# A nanobody against a DUF4186 protein

A tyrosine stands on a helix of the target, a DUF4186 domain-containing protein from Bacillota, flanked by lysines and close to a patch of leucines. Every structure and binding outcome described here was computed, not measured.

Target sequence, possibly one domain of the protein: MPKKYMKDFENQQWDSSAIDGVILDLSNMEKVCTYEQIIDLYAYCLVHELSFHIQSLPAQLIKDKKLWNIPEEKRKEQAQRAQLELVFPIERSFSTWNDLKQSAFRSSFHLNKKLIAYARKKGMETLMAHALLLLEPRLFVPVLKNDGKQTPMKGHPVFVAQHATATCCRGCLEKWHHVPKERKLTAKEKQEVLMLQKEWIEKELERI

Starting nanobody: EVQLVESGGGLVQAGGSLRLSCVASGILFFDFNNAWYRQPPGNERDWVATITFDLPDYADSVKGRFTVSRDNAKNTLYLQMNSLEPEDTATYYCWDWFYDIWGQGTLVTVSS

In silico complex, binder last:
Amino acid sequence: MPKKYMKDFENQQWDSSAIDGVILDLSNMEKVCTYEQIIDLYAYCLVHELSFHIQSLPAQLIKDKKLWNIPEEKRKEQAQRAQLELVFPIERSFSTWNDLKQSAFRSSFHLNKKLIAYARKKGMETLMAHALLLLEPRLFVPVLKNDGKQTPMKGHPVFVAQHATATCCRGCLEKWHHVPKERKLTAKEKQEVLMLQKEWIEKELERI
Amino acid sequence: EVQLVESGGGLVQAGGSLRLSCVASGILFFDFNNAWYRQPPGNERDWVATITFDLPDYADSVKGRFTVSRDNAKNTLYLQMNSLEPEDTATYYCWDWFYDIWGQGTLVTVSS
């Protein structure tokens, strides 16, 4: 069966069962694109198990409320450097729930009633968009000062999920998931982090 | 340069209200984890309130009396403090999780 792909932000209300993935090509986008638009689509694809690839960035991108003008010759290269690829199916290499359950510390984390209500209200797509935004400036950088102390213990479902899944710091990623410190995560490693947090939150929501 | 500046502190009678503001420059407050802390005279800095995206959380001592909010369009974090008690007397500090930076503080004095 030929794979079906979407080429831009069209079909925002499409049936996810009708496509296999998204190839985002923003080279002809006339309007200014925001990074949050890309993240929202990435999060949608993650939750619905759709492959995701950015073929080209737009001429103008707003990221961190700053306007970036991206020269035509760099738009494909900068898309690749963003490392926002999703591949489904994925061969998982991170520690499993059976491995993580053996830690009393990791097993002690749960969503309280307030966080459960929040997660149900927002839905998993929004939570995964939140996760990517929270993790990019911290976990997903190659060097993080004060590693091991930067993830709160409470205050958002993603923070609790980070601790429960040993995706809270670069030290934990190395020990539990074999992601070396002091290099950028690969797109696959970012995908596995987010999938592990998503799956943990889903299990917590099913507990009651 | 990245900077947080608190304002709105002052002297108020018990039972009164104050609204603290924290304006960021050199960074943007959008959908980050931001918090208010306070340091009573001669004591350690205590957590007061946090907001992560649109989800607030509070220390037990201020629940129901204080409200944290953030206005991303104005790049400002707020703390609305109602039903103030003398025990609320402290220097209040704004904190940004992303940059791990603090403001200079604003003094709140609640007289009995």

Numbering runs sequentially along each chain, without an antibody scheme. Every swap was made on the nanobody and compared with the current lead, initially the starting design.

## The leucine patch and its rim

The first trial put glycine in place of Phe53 and leucine in place of Pro56. Following these CDR2 swaps, the complex showed greatly impaired predicted binding. Phe53 had rested against the target's His130, Leu133, Leu134 and His156, while Pro56's backbone hydrogen-bonded to its Lys114. The variant could not be placed reliably, perhaps because it lost both a large ring and proline's stiffness.

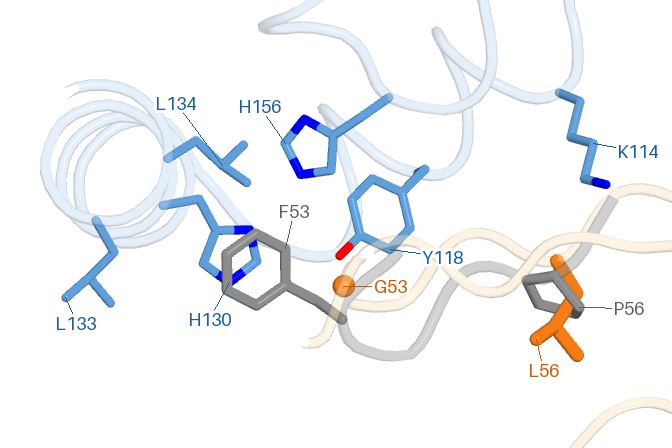
Glycine at 53 and leucine at 56, overlaid on the earlier pose near target Lys114, His130 and Leu134, with old side chains gray, new ones orange and target residues blue. In every panel, a dashed line is a polar contact in that particular model; the text follows the consensus of the predictions, so the two can differ.

When leucine went in place of Asn33 in CDR1, predicted binding went up. Asparagine had only grazed the target's Pro152 and Phe159, whereas leucine settled against Phe159. A nonpolar side chain probably suited that ring better than an amide needing hydrogen-bond partners. This became the current lead.

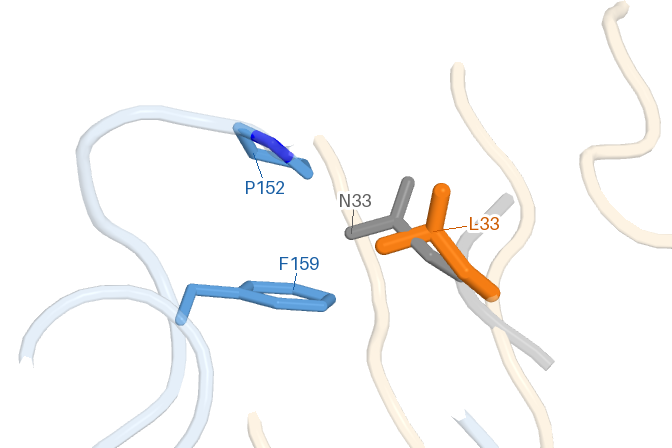
Leucine in place of Asn33, with target Pro152 and Phe159.

With tyrosine in place of both Phe32 and Trp97, predicted binding rose. Position 32 still touched the target's Leu133. In CDR3, Tyr97 kept tryptophan's contacts with target Leu134, Pro137 and Arg138 and added a hydrogen bond to the Leu134 backbone. That bond may have helped, though neither swap was tested alone. Both were carried forward.

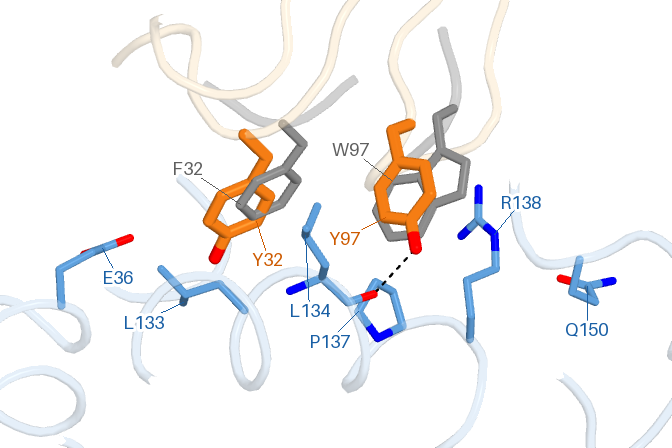
Tyrosines at 32 and 97, with target Leu133, Leu134, Pro137 and Arg138.

Following a trial of threonine in place of Leu28 and tyrosine in place of Phe98, predicted binding was essentially unchanged. Threonine gave up most of leucine's hold on the target's Ile62, Lys65 and Lys66, while Tyr98 gained a hydrogen bond to its Asp64. Loss and gain may have cancelled, and neither swap was kept.

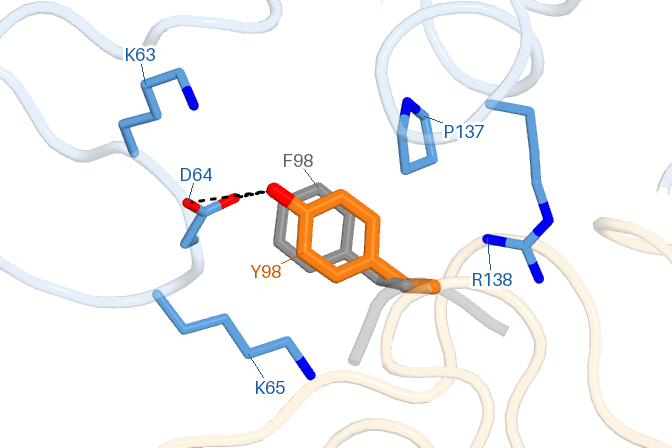
Tyrosine in place of Phe98, with target Asp64 and Pro137.

## Between Tyr118 and Leu134

When the nanobody took tyrosine in place of Phe53 and valine in place of Leu55, predicted binding went down sharply. No dependable pose emerged. An added hydroxyl might have fitted poorly among the target's leucines, or the shorter valine might have missed its Tyr118, where Leu55 had rested.

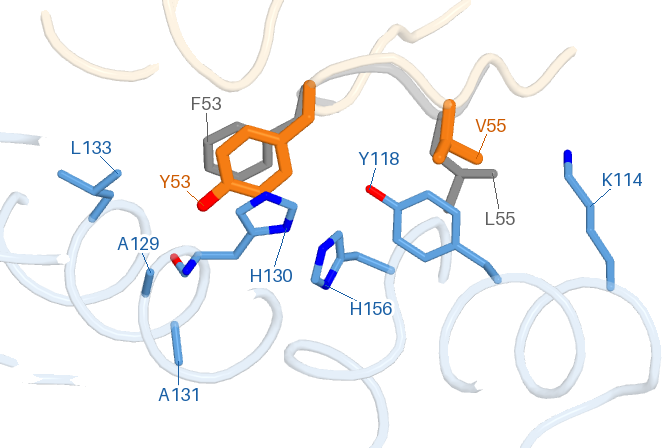
Tyrosine at 53 and valine at 55, overlaid on the earlier pose near target Tyr118, His130 and Leu133.

With asparagine back in place of Leu33, predicted binding fell. Leucine had by now touched the target's Leu134 as well as Phe159, and asparagine only brushed Phe159. This reversal supported the case for a hydrophobic side chain here, and leucine stayed.

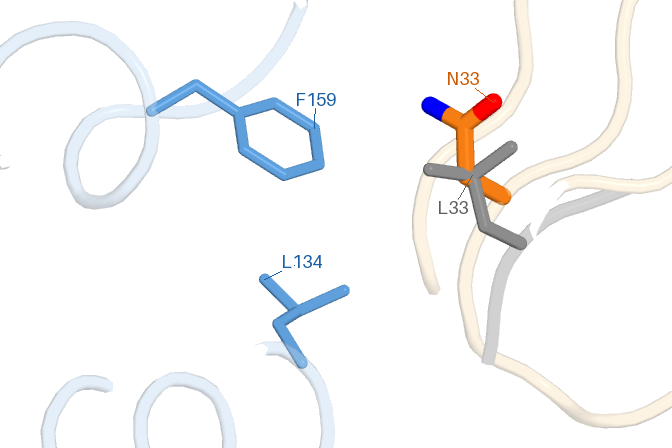
Asparagine in place of Leu33, with target Leu134 and Phe159.

Following the single swap of valine in place of Tyr97, the modelled complex showed severely impaired binding. Valine scarcely reached the target's Arg138 and Gln150, and the hydrogen bonds to Leu134 and Arg138 disappeared. Hydrophobicity alone seemed insufficient: the position apparently needed the reach of a large ring.

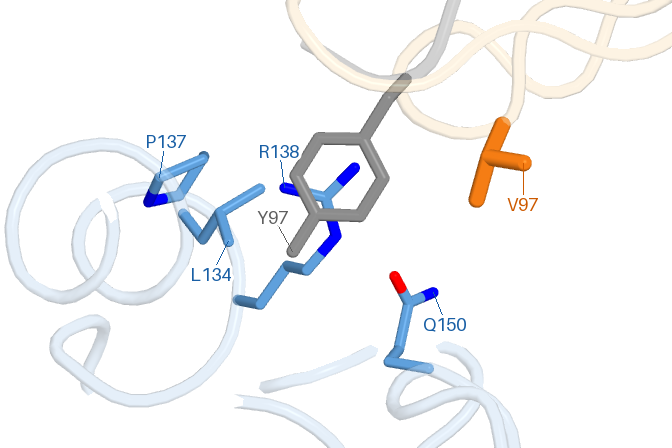
Valine in place of Tyr97, with target Leu134, Pro137, Arg138 and Gln150.

When threonine went in place of Leu28 and glutamate in place of Leu55, predicted binding dropped steeply. Thr28 kept contact only with the target's Lys65, and Glu55 still lay against its Tyr118. Since Thr28 had been tolerated in another pairing, the charge beside that aromatic ring was the likelier, though unproven, problem.

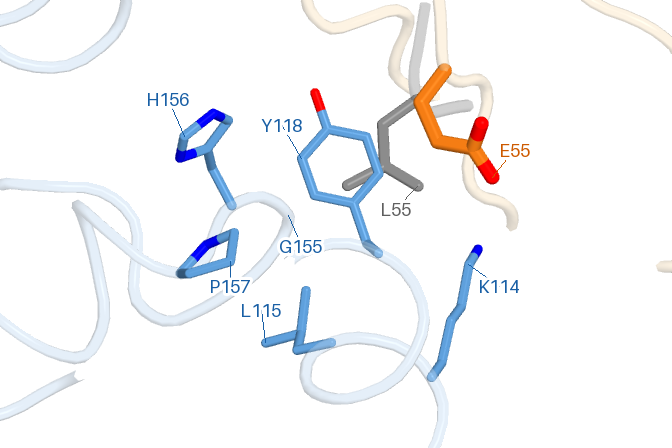
Glutamate in place of Leu55, with target Lys114, Tyr118 and His156.

With methionine in place of Tyr32 and tryptophan in place of Leu33, predicted binding fell. Met32 maintained the contact with target Leu133, while Trp33 kept Phe159 but exchanged Leu134 for Pro152. The nanobody's Leu28 and Phe98 also lost contacts, so the bulkier ring may have shifted the fit.

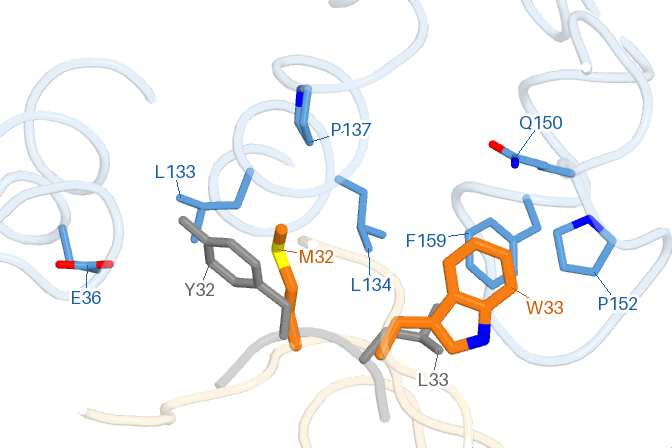
Methionine at 32 and tryptophan at 33, with target Leu133, Leu134, Pro152 and Phe159.

Following a trial of valine in place of Asp57 and serine in place of Tyr97, predicted binding was greatly impaired. Valine touched the target's Gly155 but could not replace aspartate's salt bridges to Lys114 and Lys154. Serine hydrogen-bonded to target Arg138 but left Leu134 and Pro137 behind. Either loss could have been costly.

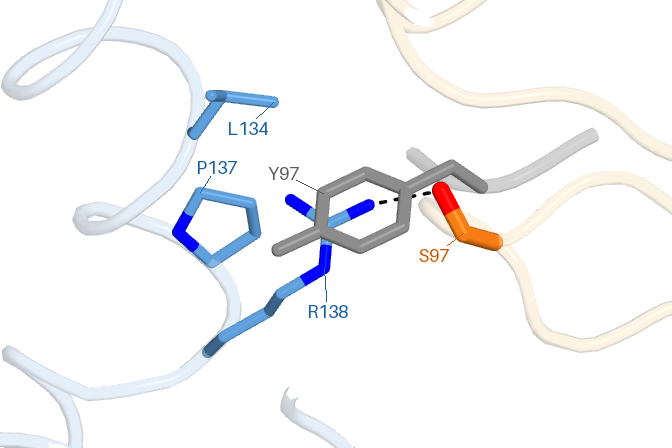
Serine in place of Tyr97, with target Leu134, Pro137 and Arg138.

## CDR2 and the neighbouring loops

When isoleucine went in place of Leu55 and glutamate in place of Tyr99, predicted binding went far down. Isoleucine retained the target's Tyr118 and added His156, so its contacts did not explain the drop. Glu99 lost tyrosine's hydrogen bond to the backbone of target Asp64, and that acidic residue may have repelled it.

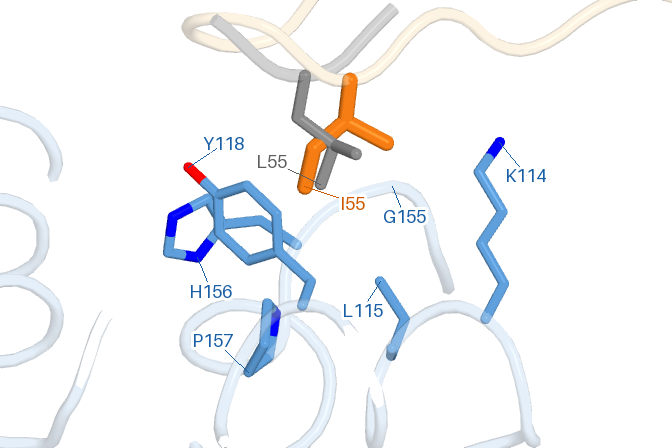
Isoleucine in place of Leu55, with target Tyr118 and His156.

With tyrosine in place of Phe53 and lysine in place of Tyr97, predicted binding fell heavily. Tyr53 gained a hydrogen bond to the target's His130 backbone but lost Leu133. Lys97 left target Leu134 and Arg138 for Gln150 and Pro152, possibly pushed away by arginine's like charge. The new hydrogen bond did not rescue the pair.

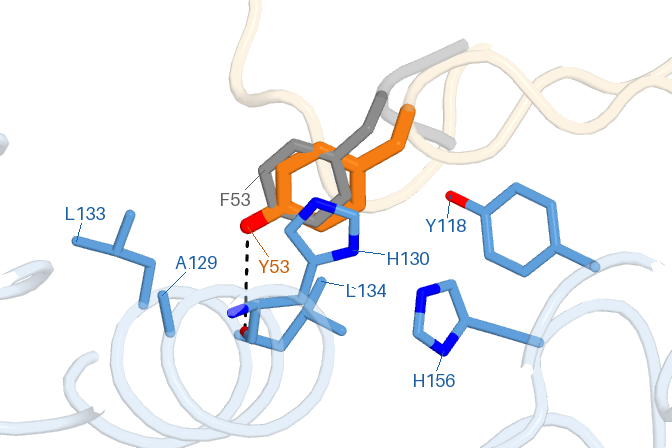
Tyrosine in place of Phe53, with target His130, Leu133 and Leu134.

Following methionine in place of Leu28 and proline in place of Leu55, predicted binding was far weaker. These leucines had met the target's Lys65 loop and Tyr118, respectively. Proline restricts the backbone and could have distorted CDR2, but without a trustworthy pose the cause stayed uncertain.

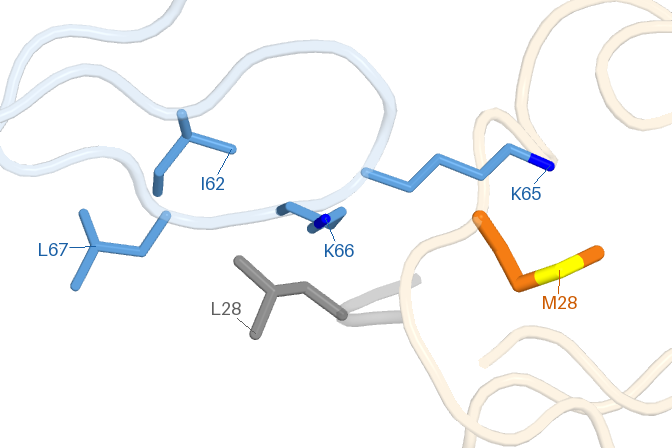
Methionine in place of Leu28, overlaid on the earlier pose near target Ile62, Lys65 and Lys66.

When serine went in place of Asp54 and leucine in place of Pro56, predicted binding went down sharply. Aspartate had hydrogen-bonded to the target's Tyr118 and formed a salt bridge with Lys122; the short, neutral serine hardly reached either. Leu56 preserved the backbone bond to target Lys114, which pointed toward the missing aspartate without isolating it.

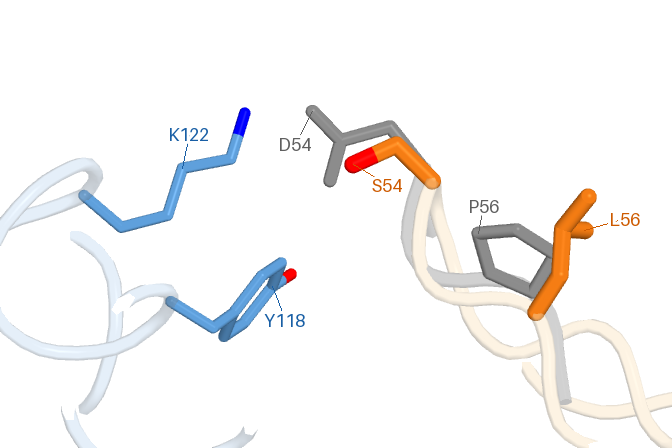
Serine at 54 and leucine at 56, with target Tyr118 and Lys122.

With leucine in place of Asp54 and valine in place of Pro56, predicted binding fell a long way. The variant had no credible pose. Leucine could offer neither a charge to the target's Lys122 nor a hydrogen bond to its Tyr118, and removing proline may also have loosened the loop.

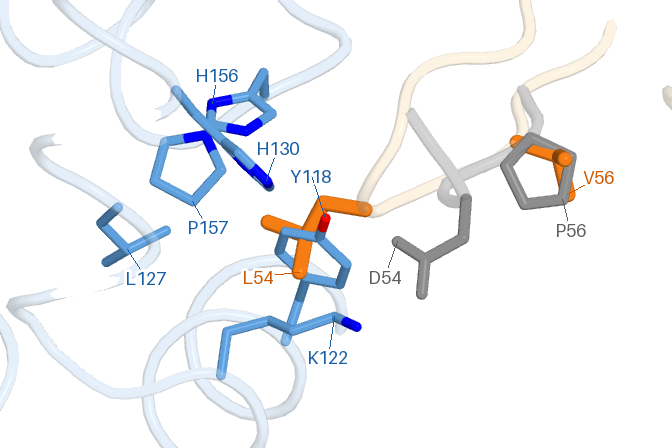
Leucine at 54 and valine at 56, overlaid on the earlier pose near target Tyr118 and Lys122.

## The edge by Asp64

Following a trial of leucine in place of Tyr32 and lysine in place of Phe98, the complex showed improved predicted binding. Leu32 kept the contact with target Leu133. Where phenylalanine had merely touched the target's Asp64, lysine formed a salt bridge, while retaining Pro137 and adding a backbone hydrogen bond to Arg138. The nanobody's Phe29 took over contact with target Lys65 from Leu28 and Asp31. Charge pairing plausibly helped, though the swaps shared the credit, and both were kept.

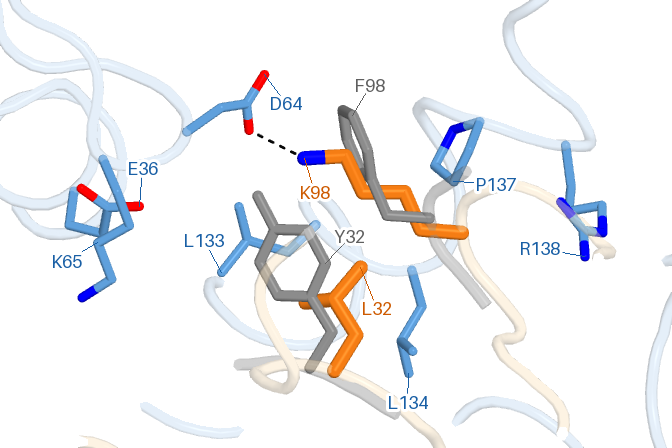
Leucine at 32 and lysine at 98, with target Asp64, Leu133, Pro137 and Arg138.

## What this target wants

That design was the best overall. It carried Leu32, Leu33, Tyr97 and Lys98, had a confidently modelled interface, and was predicted to bind far better than the start.

Final nanobody: EVQLVESGGGLVQAGGSLRLSCVASGILFFDLLNAWYRQPPGNERDWVATITFDLPDYADSVKGRFTVSRDNAKNTLYLQMNSLEPEDTATYYCWDYKYDIWGQGTLVTVSS

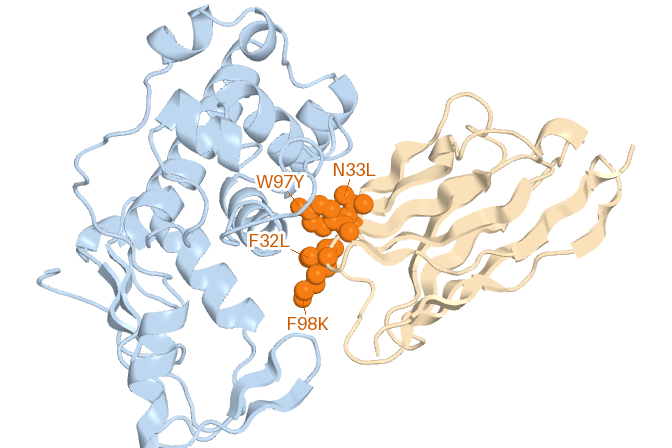
The final complex, with the target pale blue, the nanobody pale orange and side chains that differ from the start as orange spheres.

The predictions favored nonpolar cover for the target's Leu133, Leu134 and Phe159, supplied by the nanobody's Leu32, Leu33 and Phe53. Position 97 called for a large aromatic side chain, with tyrosine also able to hydrogen-bond to the target backbone. Around this core they favored complementary charges: binder Asp54 for target Lys122, Asp57 for Lys114, and Lys98 for Asp64. The binder's Leu55 against target Tyr118, its Pro56 and its Tyr99 looked worth preserving.

The clearest things to avoid, by these predictions, were asparagine at 33 and a small side chain at 97. Lysine at 97, tryptophan at 33 and glutamate at 55 or 99 also appeared only in designs predicted to bind worse. So did every change across positions 53 to 57, although each came paired with another swap, leaving individual requirements less certain.